Student: What is the target?

Tutor: A tRNA-specific adenosine deaminase from Alteromonadaceae, possibly just one domain. The site spans an acidic, aromatic helical face and a neighbouring strand.

Student: The target sequence is: MSDQNSNRPTSNFDLANKQTQEKEAVQEPLTEIAMEDIATEEDIMWMRHALALADKAESIGEVPVGACVVLNGELIGEGFNTPITDNDPSAHAELRAVKEAASKVQNYRLIDATLYVTLEPCSMCAGMLVHARVKRVVFGAKDAKTGAAGSVMNLLQHPALNHQLEVVSGVLADECANKLSDFFRKRRKEIKAAKKAKRLLEGDASN

The starting binder, a nanobody numbered sequentially along its chain, is: DVQLQASGGGSVQAGGSLRLSCVASQNISDFDILGWYRQVPGSQRERVALIYDTYTYYAGSVEGRFTISRDNAKNSIYLQMNNLKPEDSAVYYCRATGRSSYWGQGTQVTVSS

Predicted structure:
């Protein structure tokens, strides 16, 4: 007997109950799909809050990513991106939100909590979420370059790890993605203008 | 402590209208999500309408018939309910959610055929 089956209630026993599940199939498959793939109305509203936090990051010149942690319907942590401001490569929105939440509940394990974040977590934050035992992550835009919730890799649901999270992706995805693309477009224009102004000033000084 | 007082319920014929009001004892601008929920005896409370800033959500069963609004100056949350159906009969609760969460006491809506 290589499998205790204590943490796998749907193993070979569920296969033997196939006929019973056909009578009740709507409940089990729909429930699992709804929890992982379908956002609730409150999820959308909390993502709106995360987008408002992303605006705070933008207002101080940071990449506009926002995050918040909710437990039992209450906001227990907030974060927005500050790695440049804080000289801290780990100061991502989701890490800051989780640290505040953990401090508020006085426990680094955030069992039953949901994290809302405007951008797919990177591998650093995904690893932290596994350690924090966060139940569920809801994110907006995918991150093709560094995303660790399905794009580059999937640490949140990696079967070899000792905890797997529920993941809901794409909540307000276009708004989340547009905030990022608009920010980088504005940043490129600012850099170009600053280079032109510096060149002109240096030319005047040589005269 | 924040107190939410809901009112405006009553009995009405199908197709009629009611307007629910919820007055908060403190600034509703201190909360993030405001909303109305309803409950039929023996069932769980269900979301009816939510508002965050200017963004609104409605349950599919009430979309196009109900309108949530807020008035920060009056610390009030409203639910305008038009074209009421017997299925809308329930106790309606307002809720204010943020760093803390508070429920109103509920107001009964009864829609008769």

Tutor: All structures and binding outcomes here are computed by a prediction model, not measured. Each design is compared with the working design, the best so far.

Student: What about Y52H/R99Y? The binder's CDR2 Tyr52 packs against target Met45, Arg48 and His49, hydrogen-bonding to His49. CDR3 Arg99 touches target Leu75 and forms salt bridges with Glu78 and Glu100.

Tutor: That is a far poorer predicted binder, with no reliable pose. Histidine has less reach and tyrosine lacks arginine's charge, so either mutation could be responsible.

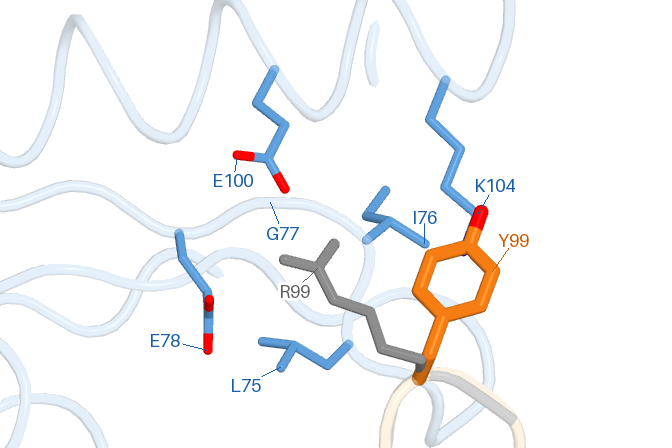
R99Y overlaid on the earlier pose near target Glu78 and Glu100, with the old side chain gray, the new orange and target residues blue. Throughout, dashed lines are the polar contacts of just the one model drawn; the discussion ignores those that don't recur across predictions.

Student: And D32S/G98S? CDR1 Asp32 rests on target Trp46, while Gly98 in CDR3 makes a backbone-to-backbone hydrogen bond with target Leu75.

Tutor: It comes out behind in the prediction. Both serines keep those interactions, so the contacts don't explain the decline.

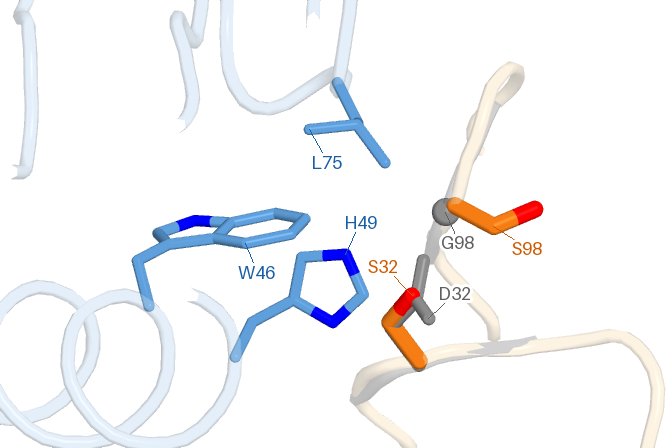
D32S/G98S beside target Trp46, His49 and Leu75.

Student: Y52P/S101R replaces the tyrosine bonded to target His49, and a CDR3 serine that touches target Glu74 and hydrogen-bonds to it through the backbone. What happens?

Tutor: By the score it is far inferior, and its placement is uncertain. Proline removes the aromatic ring and constrains the backbone; arginine may be too bulky despite the nearby acid.

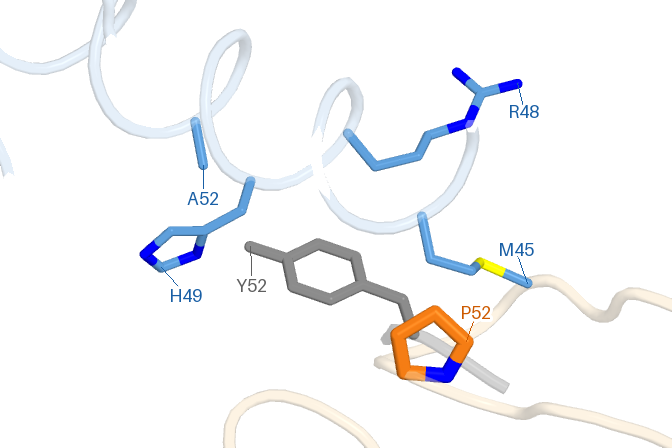
Y52P overlaid near target Met45, Arg48 and His49.

Student: How does T97N/G98D fare? CDR3 Thr97 packs against target Trp46, next to the glycine bonded to target Leu75.

Tutor: It falls far behind in the prediction, without a dependable pose. Asparagine may suit the tryptophan less well, and aspartate brings negative charge toward an already acidic site.

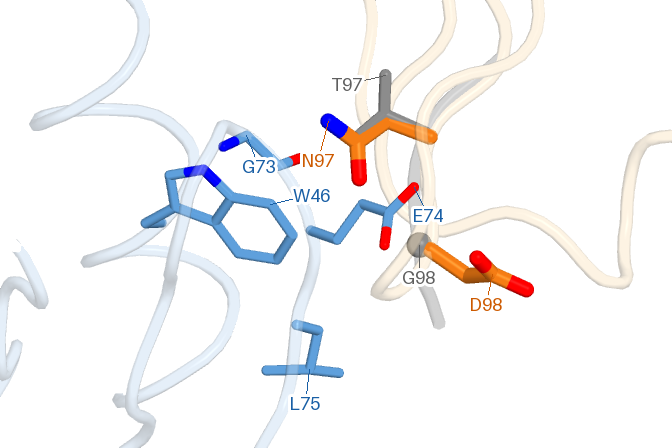
T97N/G98D overlaid near target Trp46, Glu74 and Leu75.

Student: What of D32F/Y55F? Asp32 lies against target Trp46, and CDR2 Tyr55 against target Arg48.

Tutor: This is a better predicted binder and becomes the working design. Phe32 reaches target His49 and Leu75 as well as Trp46, while Phe55 stays on Arg48. The binder's Arg99 loses its packing on target Glu78 but keeps the salt bridge. A ring plausibly covers this aromatic and aliphatic patch better than a carboxylate, though neither mutation is tested alone.

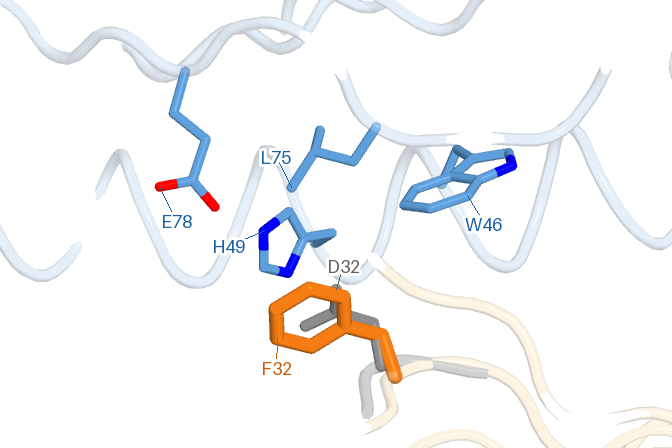
D32F with target Trp46, His49, Leu75 and Glu78.

Student: With both phenylalanines carried forward, what does L50V/G98N do? CDR2 Leu50 packs against target Glu41, Glu42 and Met45, and Gly98 bonds to target Leu75.

Tutor: The prediction puts it far behind, with no trustworthy pose. Valine may fall short of Met45, or asparagine may disturb the backbone pairing.

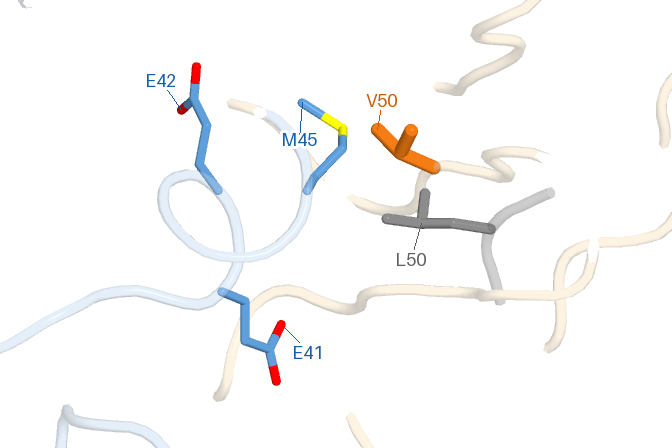
L50V beside target Glu41, Glu42 and Met45.

Student: And Y52F/S101T, at the binder's hydrogen bonds to target His49 and Glu74?

Tutor: It is a much poorer predicted binder and has no settled placement. Phenylalanine keeps the ring but lacks the hydroxyl, which may be what His49 needs. Threonine's added methyl could also interfere.

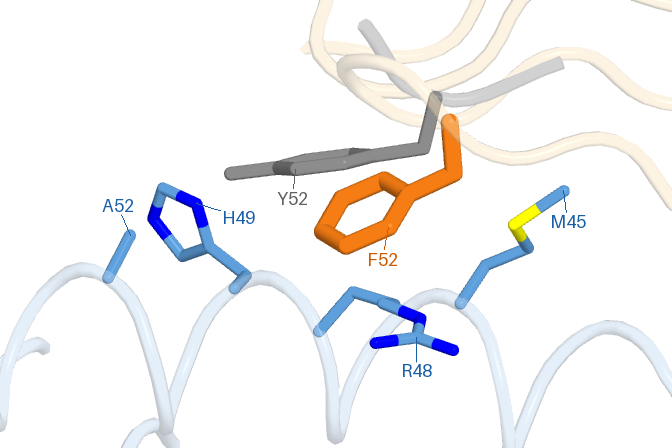
Y52F overlaid near target Met45, Arg48 and His49.

Student: G98L/R99P changes the glycine paired with target Leu75 and the arginine bridging target Glu78 and Glu100. What is the result?

Tutor: It is greatly inferior by the score, and the pose is unresolved. Proline cannot make those salt bridges, and both mutations restrict a loop that may need its original shape.

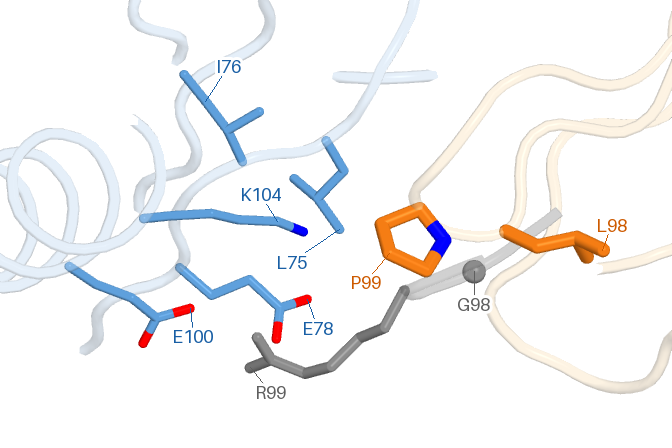
G98L/R99P near target Leu75, Glu78 and Glu100.

Student: How about I33N/F55Q? CDR1 Ile33 packs against target Met45 and Trp46, and Phe55 against target Arg48.

Tutor: That comes out far behind in the prediction, with no convincing pose. Polar amides probably substitute poorly for a hydrocarbon against methionine and tryptophan, or for a ring against arginine.

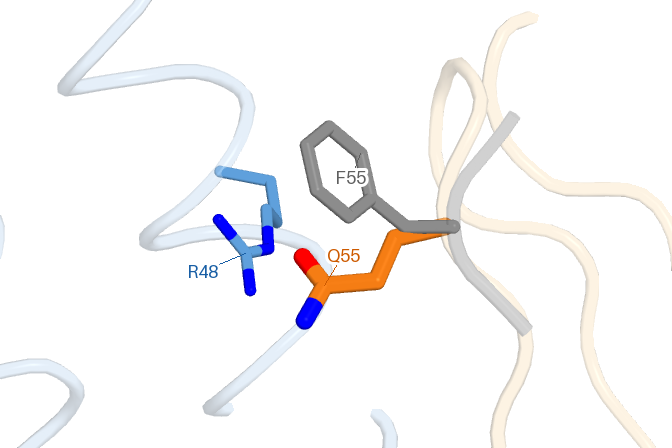
F55Q overlaid beside target Arg48.

Student: What about T97L/R99W, where Thr97 meets target Trp46 and Arg99 pairs with the target's two glutamates?

Tutor: The design is far inferior by the score and cannot be placed reliably. Leucine may crowd Trp46, while tryptophan, like tyrosine and proline before it, gives up the positive charge.

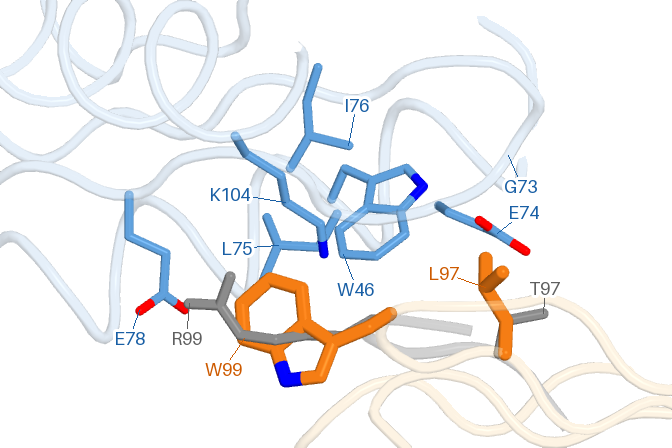
T97L/R99W overlaid near target Trp46, Leu75 and Glu78.

Student: I33R/F55V alters the isoleucine on target Met45 and Trp46, and the ring on target Arg48. How does it compare?

Tutor: It is a far poorer predicted binder, lacking a credible pose. Arginine would put charge into a hydrophobic contact, and valine offers Arg48 no flat face. Either might be costly.

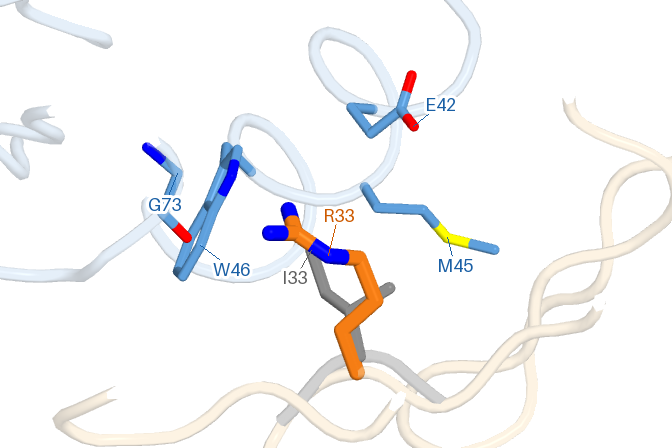
I33R overlaid near target Glu42, Met45 and Trp46.

Student: And L50F/Y58D? Leu50 sits against target Glu41, Glu42 and Met45, whereas CDR2 Tyr58 has no persistent target contact.

Tutor: In the prediction it lands far behind, its pose uncertain. Phenylalanine may not fit leucine's space, but losing Tyr58 could also unsettle the nanobody itself.

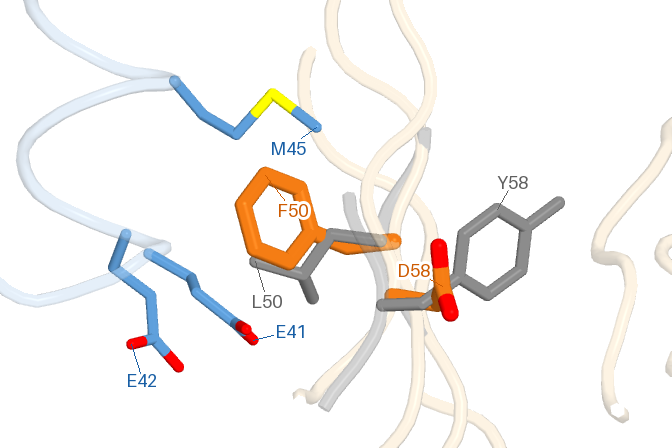
L50F/Y58D overlaid near target Glu41, Glu42 and Met45.

Student: What does I33M/G98S do to the binder's packing on target Met45 and Trp46 and its backbone bond to target Leu75?

Tutor: The score makes it far inferior, with no dependable pose. Ser98 keeps that bond in the earlier D32S/G98S design, so suspicion falls on methionine, which is hydrophobic but unbranched. The backgrounds differ, however, so that remains an inference.

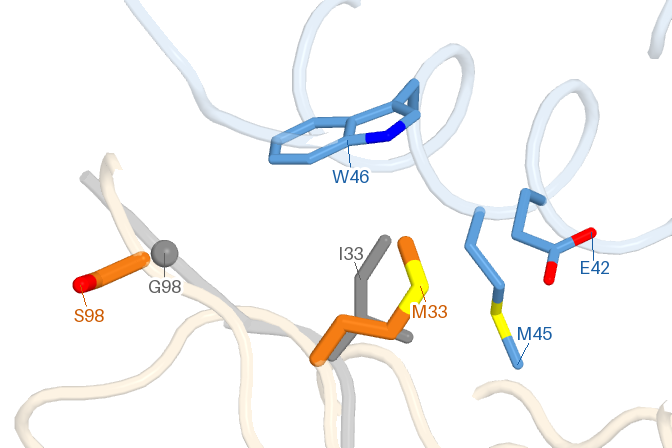
I33M/G98S overlaid near target Glu42, Met45 and Trp46.

Student: How does I51V/T56V fare? Ile51 and Thr56, both in CDR2, only graze target Met45.

Tutor: It comes out ahead in the prediction and becomes the working design. Both valines still just brush Met45, so the contacts offer no explanation. They might subtly adjust how CDR2 sits.

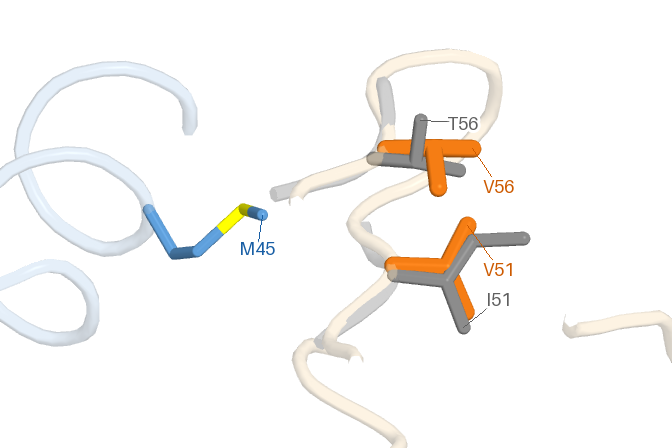
I51V/T56V near target Met45.

Student: Keeping those valines, what about L50Q/Y57R? Leu50 contacts target Glu41, Glu42 and Met45, and CDR2 Tyr57 lies against Glu41.

Tutor: This is a much poorer predicted binder, and no firm pose emerges. Arginine could in principle pair with Glu41, but it sacrifices the ring, and glutamine makes a partly hydrophobic contact polar.

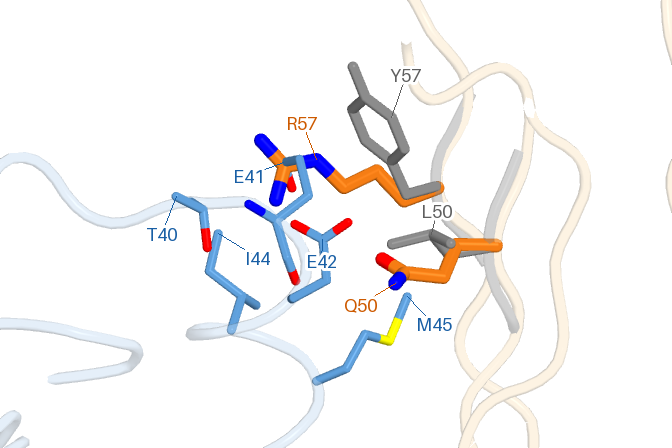
L50Q/Y57R overlaid near target Glu41, Glu42 and Met45.

Student: And F55L/R95G? Phe55 packs against target Arg48. Arg95, at the base of CDR3, starts out salt-bridged to target Glu42 but now only skims target Gly73.

Tutor: It is far inferior by the score, with its placement in doubt. Leucine cannot stack on arginine as a ring can, and glycine may loosen CDR3.

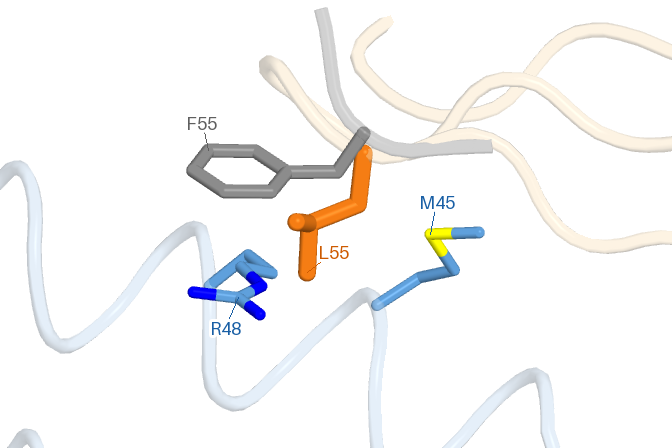
F55L overlaid near target Met45 and Arg48.

Student: Which design is best overall?

Tutor: The one carrying D32F/I51V/Y55F/T56V, a far better predicted binder than the start, with a confidently modelled interface.

Its sequence is: DVQLQASGGGSVQAGGSLRLSCVASQNISDFFILGWYRQVPGSQRERVALVYDTFVYYAGSVEGRFTISRDNAKNSIYLQMNNLKPEDSAVYYCRATGRSSYWGQGTQVTVSS

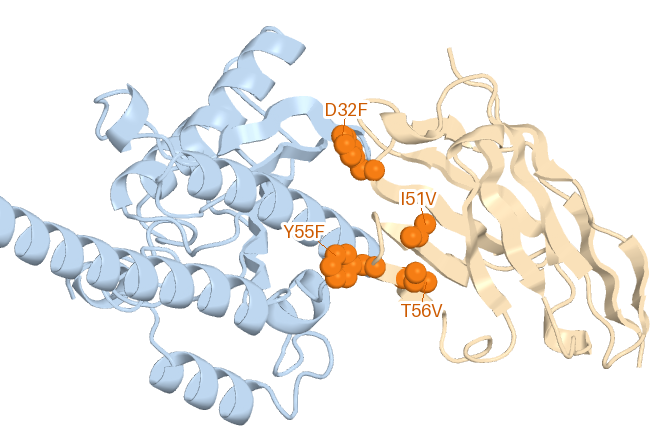
The final complex, with the target pale blue, the binder pale orange and the mutated side chains as orange spheres.

Student: So what does this target want from a binder?

Tutor: The predictions favor hydrophobic cover around target Met45 and Trp46, supplied by the binder's Phe32, Ile33, Leu50 and compact Thr97. They favor Tyr52 hydrogen-bonding to target His49, and an aromatic ring at binder position 55 against target Arg48. Valines at 51 and 56 help as a pair.

The target's acids take polar partners: framework Tyr37 and Arg47 meet its Glu42, Tyr57 rests on its Glu41, and Arg99 bridges its Glu78 and Glu100, despite target Lys104 nearby. Small Gly98 and Ser101 hold CDR3 to target Leu75 and Glu74 through backbone hydrogen bonds.

The predictions argue against polar or reshaped side chains at binder positions 33 and 50, losing Tyr52's hydroxyl or the ring at 55, enlarging 97, 98 or 101, and removing the charge at 99. Since every mutation comes with a partner, these preferences are inferred from pairs.